Side-chain replacements in a minibinder for integration host factor subunit alpha

The starting design is a 94-residue minibinder with a short strand and four helices. Its strand pairs with a strand of the target, integration host factor subunit alpha, while its helices lie against largely hydrophobic surfaces. All structures and binding outcomes here come from computation, not from experiment.

Target sequence: MARDVPASTPAGDTPTLTKAELAELLFDSVGLNKREAKDMVEAFFEVIRDALENGESVKLSGFGNFQLRDKPQRPGRNPKTGEAIPIAARRVVTFHASQKLKALVENGAEPDLAR

Starting design: SEFTFEFDLNSDIDEGIEKVLRILSELSGKPRTPEQKRSLKTYAEKAVRRFAKRSGKKLSEEQIEALADALVEKSGGAALVVLAIIDYVAENSQ

Predicted complex (target, then binder):
Amino acid sequence: MARDVPASTPAGDTPTLTKAELAELLFDSVGLNKREAKDMVEAFFEVIRDALENGESVKLSGFGNFQLRDKPQRPGRNPKTGEAIPIAARRVVTFHASQKLKALVENGAEPDLAR
Amino acid sequence: SEFTFEFDLNSDIDEGIEKVLRILSELSGKPRTPEQKRSLKTYAEKAVRRFAKRSGKKLSEEQIEALADALVEKSGGAALVVLAIIDYVAENSQ
């Protein structure tokens, strides 16, 4: 089964797990009020965003890491005209799940792709 | 590998993170084995306990267990994501 995120990240193609949804899940769970839950989620996103914007990876122990990858220019075509247009070099963020996370996901979702 | 996700750095980074978290939540939303449930409960209790300690919140062990259970049940497939957020904040509270 293909479990990779599509290379493109247009806002409308892939549903998100929003900061508001995350804050709601955190509200009242560990003695937080709504403002504290919102601040916690924002801090999590800020650390990741700021590191990536500064060219740095982020390792979240027991969960995974966000890494930067440089993709070189490669051949492509304009899909409307068929004209050869190189795909520009770009930098992407790649998330790699930790082994601990994979164990919690694989046993429940699809523990063996050969199945 | 099958748990590798990517997004363009030139896009909205917060939205890219949200998409990764959504996919992980969907993957972890499948039914869990008894072993996975025990591991998740252990992780949840550890995360809540560490957070309460670092936040100065006085929670009994009974309260920690109840909050961890409620959080896992309430979060469903998003439990791993929510716990990662809690654990990160607890670990990195200066």

Replacements are always in the binder, and the residues they contact are the target's. Each design is made from and compared with the working design, the best so far, which is initially the starting sequence.

Does p.Ile17Gln + p.Arg22Glu make the binder stick better? In its first helix, Ile17 rests against target Phe45 and Ile48, and Arg22 against Thr16.

Prediction: No, binding is far worse. Gln17 keeps only Phe45, Glu22 finds no lasting partner, and the binder shifts. A polar amide probably suits this hydrophobic patch poorly, though the charge reversal may contribute.

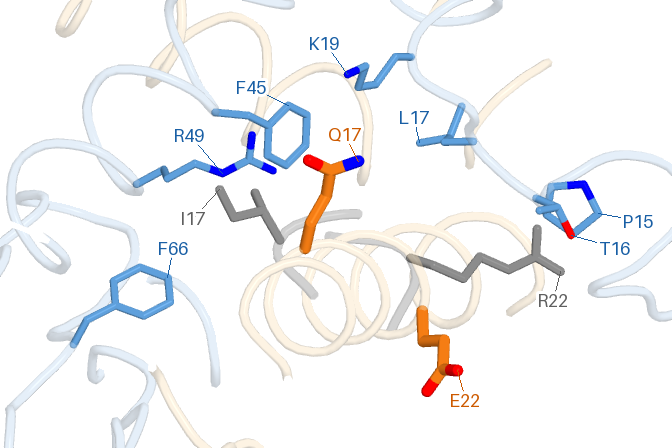
p.Ile17Gln + p.Arg22Glu near target Thr16 and Phe45, with old side chains gray, new ones orange and target residues blue. Only one of the repeated predictions is pictured each time, with dashes for its possible hydrogen bonds; the text follows the consensus of the predictions, so the two can differ.

How does p.Glu18Asp + p.Phe51Leu compare with the working design? First-helix Glu18 touches target Leu17, Thr18 and Phe45 and hydrogen-bonds to the Lys19 backbone; second-helix Phe51 meets Val30, Leu32 and Met40.

Prediction: It falls far short. Asp18 trades its contacts for a salt bridge with target Arg3, while Leu51 keeps the same neighbours. Both side chains are smaller and may cover the target less well.

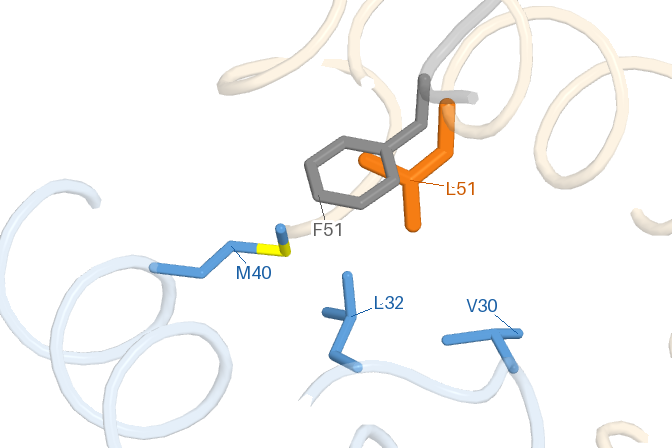
p.Phe51Leu beside target Val30, Leu32 and Met40.

Claim: p.Glu2Phe + p.Phe3Val is a better binder. Agree or disagree? In the opening loop, Glu2 lies near the like-charged target Glu106; Phe3 contacts Ala97, Lys102, Val105 and Glu106.

Prediction: Disagree; it binds worse. Phe2 takes over Lys102 and Val105, but Val3 only grazes the target and loses the backbone hydrogen bond to Ala97. A ring apparently serves better at position 3.

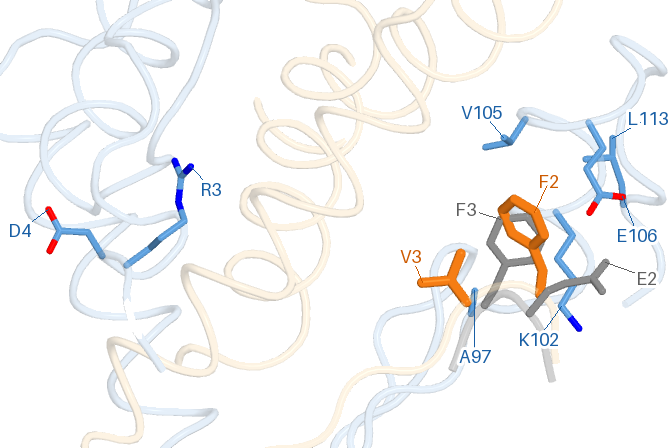
p.Glu2Phe + p.Phe3Val near target Ala97, Lys102, Val105 and Glu106.

Does p.Glu15Asp + p.Val48Phe improve binding? First-helix Glu15 has no consistent partner, and second-helix Val48 touches target Val30.

Prediction: No, binding stays roughly where it was. Asp15 remains unengaged and Phe48 still meets just Val30, so the extra bulk seems to find little to cover.

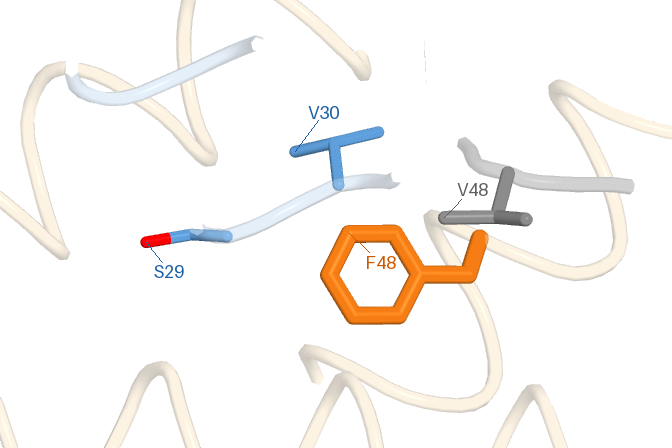
p.Val48Phe beside target Ser29 and Val30.

How does p.Leu21Phe + p.Ile85Thr compare? First-helix Leu21 contacts target Leu17, Phe45 and Phe63; fourth-helix Ile85 contacts Leu22, Met40 and Phe44.

Prediction: It falls short. Phe21 adds Leu22 and Phe44, but Thr85 retains only Phe44. A small polar residue in this greasy site may cost more than the ring gains.

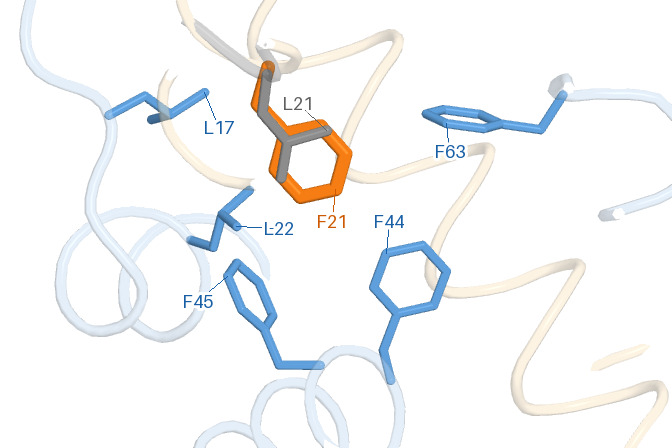
p.Leu21Phe among target Leu17, Leu22, Phe44, Phe45 and Phe63.

Claim: p.Leu80Trp + p.Tyr88Phe binds better. Agree or disagree? In the fourth helix, Leu80 meets target Leu101 and Leu104, and Tyr88 meets Phe44, Val47 and Leu60.

Prediction: Disagree; it binds worse. Phe88 keeps its neighbours and adds Val58, whereas Trp80 loses steady contact and the binder moves. The indole may be too large for the leucine's place.

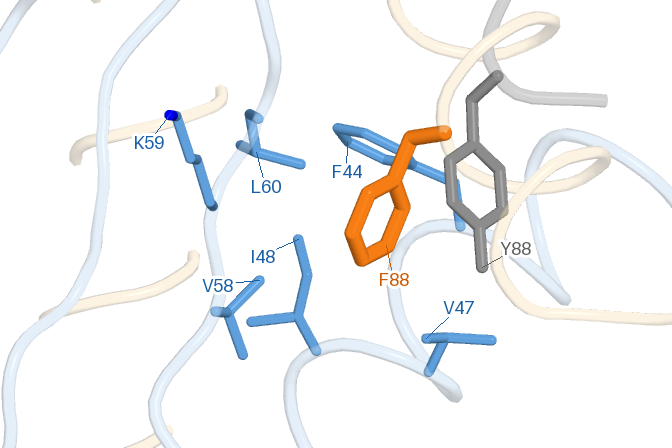
p.Tyr88Phe near target Phe44, Val47, Val58 and Leu60.

Does p.Val81Tyr + p.Val89Phe strengthen binding? These fourth-helix valines touch target Leu17 and Met40, respectively.

Prediction: No, it weakens binding. Tyr81 moves to Gly62, Phe63 and Leu104, and Phe89 to Val47, Val58 and Leu60. The binder sits differently and its Leu24, Leu80 and Ile85 lose contacts, suggesting that the added bulk disturbs the fit.

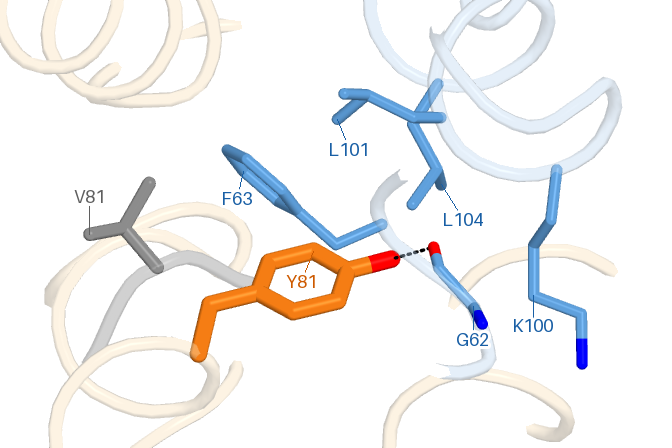
p.Val81Tyr near target Gly62, Phe63 and Leu104, with the old binder laid onto the new pose.

Where does p.Glu6Lys + p.Leu27Arg stand against the working design? Strand residue Glu6 touches target Val92 and forms salt bridges with Arg69 and Lys71; first-helix Leu27 skims Val105.

Prediction: It matches closely. Lys6 lies against Val92 and Thr94, near the like-charged Lys71, and Arg27 remains peripheral. The lost salt bridges seem to matter little, perhaps because water competes for these charges.

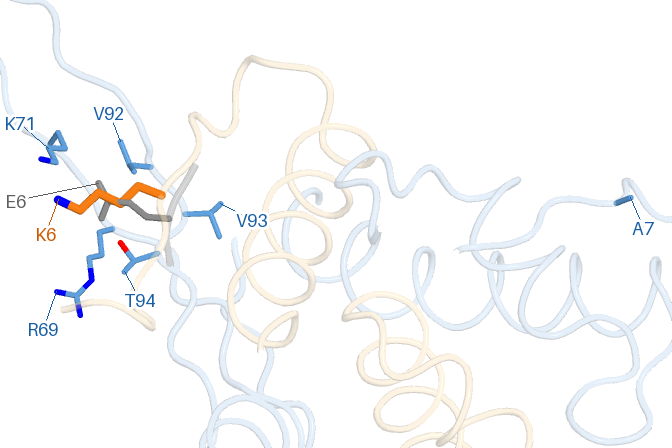
p.Glu6Lys near target Arg69, Lys71, Val92 and Thr94.

Claim: p.Ile17Tyr + p.Lys57Tyr is a better binder. Agree or disagree? Ile17 meets target Phe45 and Ile48; loop residue Lys57 forms a salt bridge with Glu36 and a hydrogen bond to the Gly31 backbone.

Prediction: Disagree; it binds worse. Tyr17 hydrogen-bonds to the Phe45 backbone but loses Ile48, Tyr57 only brushes Leu32, and the binder shifts. Poor fit at 17, the missing charge at 57, or both could be responsible.

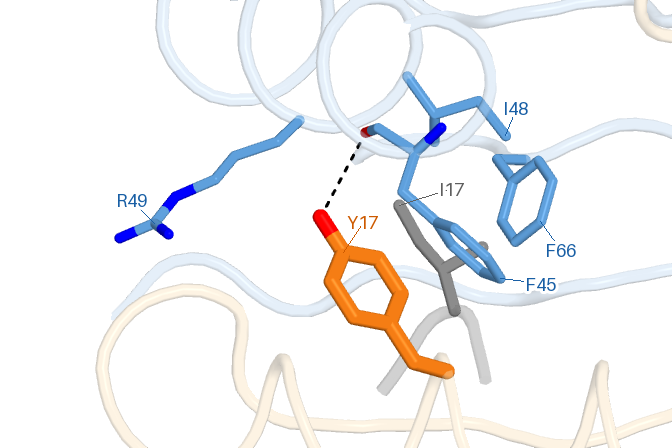
p.Ile17Tyr near target Phe45, Ile48 and Arg49.

Does p.Glu18Leu + p.Val89Tyr make the binder stick better? Glu18 lies against target Leu17, Thr18 and Phe45 and bonds to the Lys19 backbone, while Val89 touches Met40.

Prediction: Yes, it improves binding, and this becomes the working design. Leu18 keeps Thr18 and Phe45 without bringing a charge against the ring. Tyr89 contacts Met40 and Phe44 and hydrogen-bonds to their backbones, which phenylalanine cannot do through its side chain. Either replacement could explain the gain.

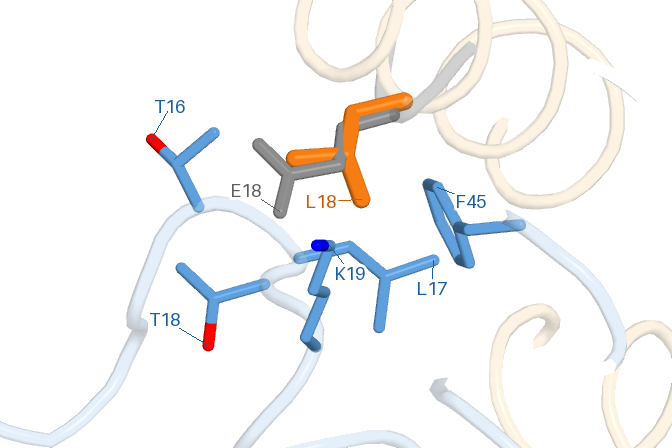
p.Glu18Leu beside target Thr18, Lys19 and Phe45.

How does p.Thr4Val + p.Ile17Gly compare? In the working design, strand residue Thr4 hydrogen-bonds to target His96, and Ile17 still meets Phe45 and Ile48.

Prediction: It falls far short, and the binder cannot be placed reliably, leaving its contacts unknown. Valine lacks the hydroxyl, while glycine removes a hydrophobic side chain and tends to destabilize helices.

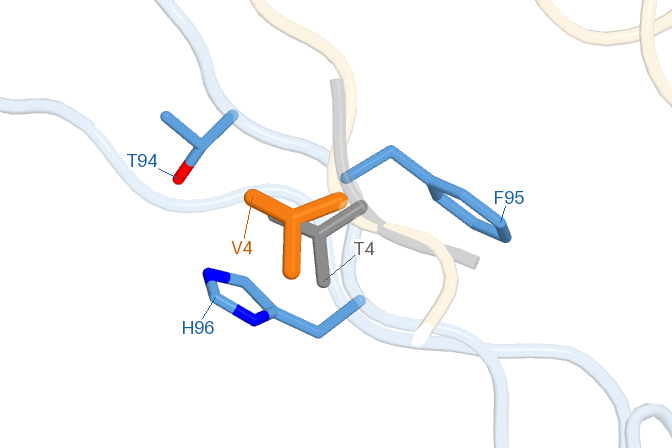
p.Thr4Val near target Thr94, Phe95 and His96.

Claim: p.Phe3Tyr + p.Leu71Ile binds better. Agree or disagree? Phe3 lies against target Ala97, Lys102, Val105 and Glu106; third-helix Leu71 touches Ser29.

Prediction: Disagree; it is about equal. Tyr3 keeps those contacts and adds a hydrogen bond to Glu106, while Ile71 still meets Ser29. The ring probably matters more than the hydroxyl.

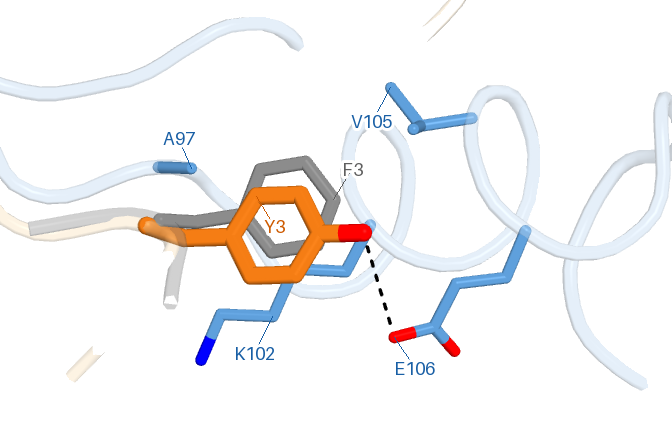
p.Phe3Tyr among target Ala97, Lys102, Val105 and Glu106.

Does p.Arg22Met + p.Gln36Glu improve binding? Arg22 now touches target Thr16 and Leu17, hydrogen-bonding to the latter's backbone; second-helix Gln36 touches Asn107.

Prediction: No, binding hardly changes. Both new residues make only glancing contact, so the old interactions appear dispensable. This also hints that losing arginine is not by itself what hurts p.Ile17Gln + p.Arg22Glu.

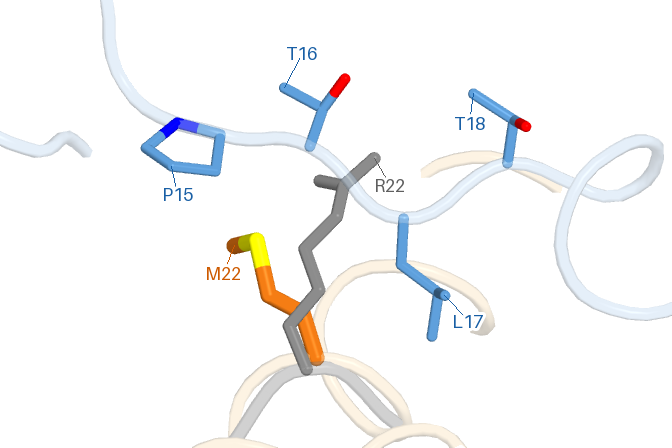
p.Arg22Met near target Pro15, Thr16 and Leu17.

How does p.Ile17Thr + p.Val20Tyr fare against the working design? Ile17 contacts target Phe45 and Ile48, and Val20, a helical turn away, contacts Phe95.

Prediction: It falls far short, with no trustworthy binding arrangement to inspect. Threonine is smaller and more polar than isoleucine, and tyrosine may crowd the valine's space; their effects cannot be separated.

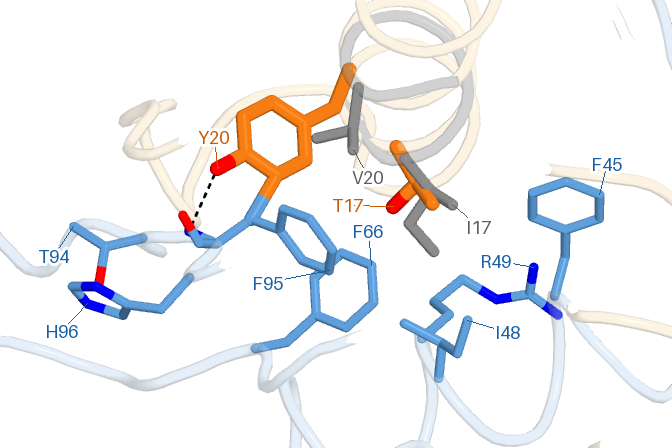
p.Ile17Thr + p.Val20Tyr near target Phe45, Ile48, Phe66 and Phe95.

Claim: p.Val20Leu + p.Ile86Leu is a better binder. Agree or disagree? Val20 meets target Phe95; fourth-helix Ile86 meets Leu26 and Val30.

Prediction: Disagree; it binds worse. Leu20 adds Phe66, Leu86 loses Val30, and binder Phe3 slips away from Val105 and Glu106. Since both replacements stay hydrophobic, shape is the likelier cause.

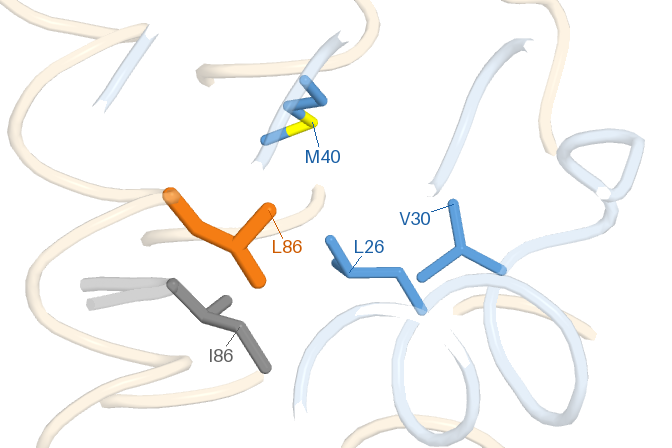
p.Ile86Leu near target Leu26, Val30 and Met40.

Does p.Lys57Arg + p.Tyr88Phe strengthen binding? Lys57 touches target Leu32 and pairs with Glu36, while Tyr88 lies against Phe44 and Leu60.

Prediction: Yes, binding improves, and the working design takes on both replacements. Arg57 keeps the salt bridge, Phe88 meets Phe44 and Val47, and binder Leu24 and Leu80 regain target Phe63 and Leu101. Dropping the hydroxyl may suit this nonpolar patch, though arginine could share the credit. The result points to Trp80 as the likely trouble in the earlier Phe88 design.

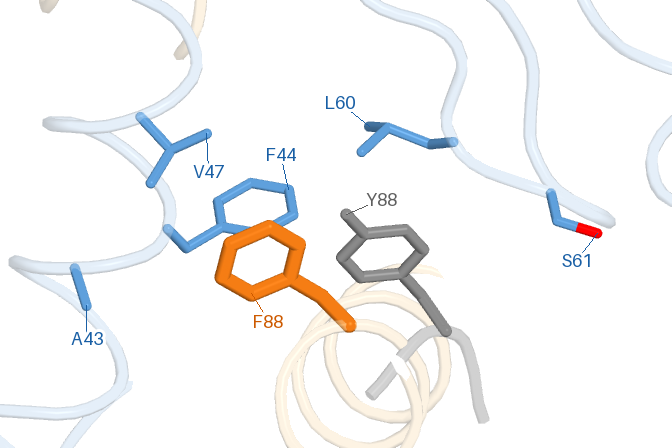
p.Tyr88Phe near target Phe44, Val47 and Leu60.

How does p.Phe5Ala + p.Val20Ala compare? Strand residue Phe5 and helix residue Val20 both touch target Phe95, with Phe5 also bonding to it backbone to backbone.

Prediction: It falls short. Ala5 keeps the backbone bond and Ala20 contacts Phe66 and Phe95, but binder Phe3 loses much of its packing. Shrinking both side chains may leave Phe95 poorly covered.

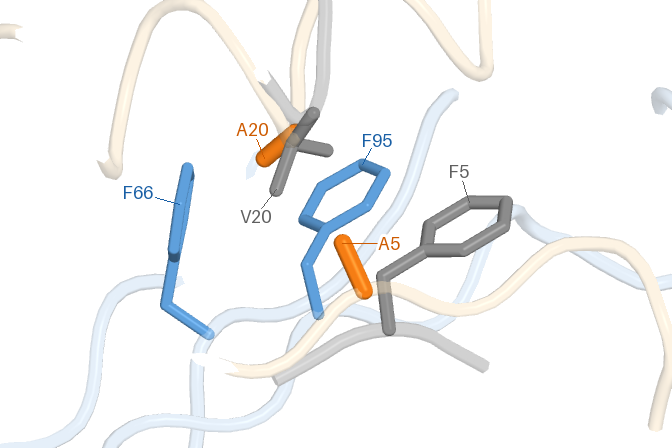
p.Phe5Ala + p.Val20Ala beside target Phe66 and Phe95.

Claim: p.Phe3Tyr + p.Phe5Ala binds better. Agree or disagree? Phe3 contacts target Ala97, Lys102, Val105 and Glu106, and Phe5 contacts Phe95.

Prediction: Disagree; it is about equal. Tyr3 again hydrogen-bonds to Glu106, and Ala5 preserves the strand pairing. The ring at 5 seems expendable while Val20 remains.

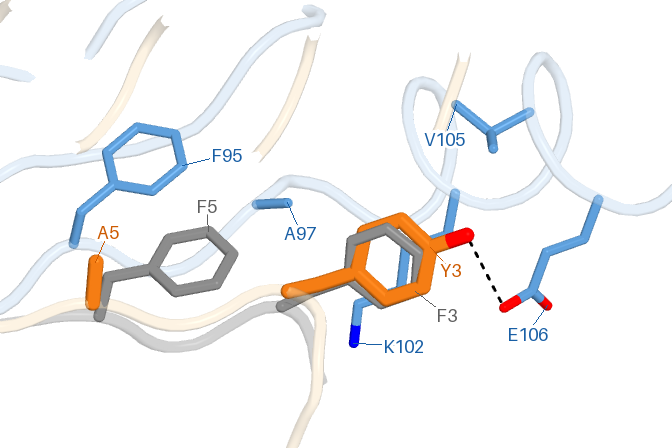
p.Phe3Tyr + p.Phe5Ala near target Phe95, Ala97 and Glu106.

Does p.Phe5Ala + p.Ile86Met make the binder stick better? Phe5 lies against target Phe95, and Ile86 now touches only Leu26.

Prediction: No, binding stays roughly level. Ala5 again holds the backbone bond, while Met86 exchanges Leu26 for Val30 and Met40. Flexible methionine appears to find comparable hydrophobic packing.

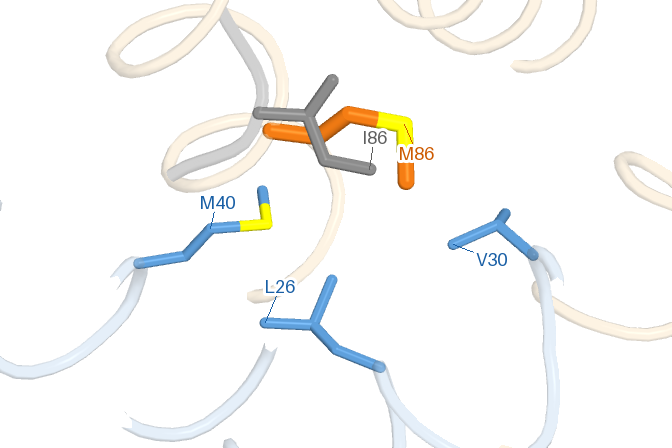
p.Ile86Met near target Leu26, Val30 and Met40.

The best design overall carries p.Glu18Leu + p.Lys57Arg + p.Tyr88Phe + p.Val89Tyr. It is predicted to bind better than the start, with a confidently modelled interface, although Tyr89 now shows only its contact with target Met40, without the hydrogen bonds.

Final design: SEFTFEFDLNSDIDEGILKVLRILSELSGKPRTPEQKRSLKTYAEKAVRRFAKRSGRKLSEEQIEALADALVEKSGGAALVVLAIIDFYAENSQ

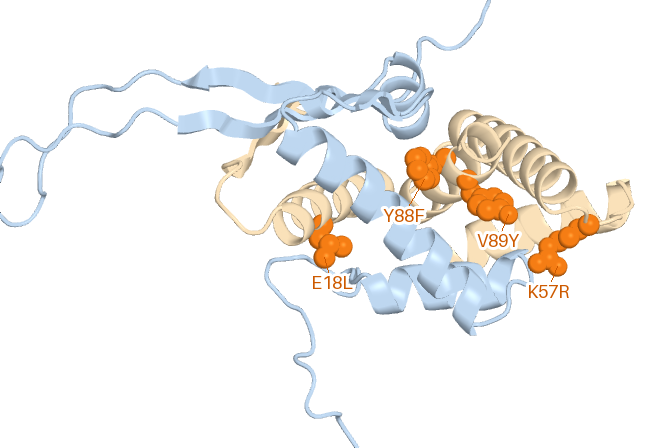
The final complex, with the target pale blue, the binder pale orange and side chains that differ from the start as orange spheres.

What does this target want? The predictions favor backbone pairing of binder positions 3, 5, 7 and 9 with target Ala97, Phe95, Val93 and Arg91, with an aromatic ring at 3. In the first helix they favor Ile17 against target Phe45 and Ile48, Leu18 beside Phe45, and Val20 against Phe95. In the fourth they favor Leu80, Ile85, Phe88 and Tyr89 over the target's hydrophobic helices. A positive residue at 57 pairs with target Glu36, and binder Asp14, never replaced, keeps salt bridges with Lys19 and Arg49.

The predictions tolerate the replacements tried at 6, 15, 27, 36, 48 and 71. They argue against replacing Ile17 or Val20, shortening 18 to aspartate, putting small residues at 3 or 85, and placing bulky rings at 80 or 81. Because every design changes two residues, these single-position preferences remain inferences.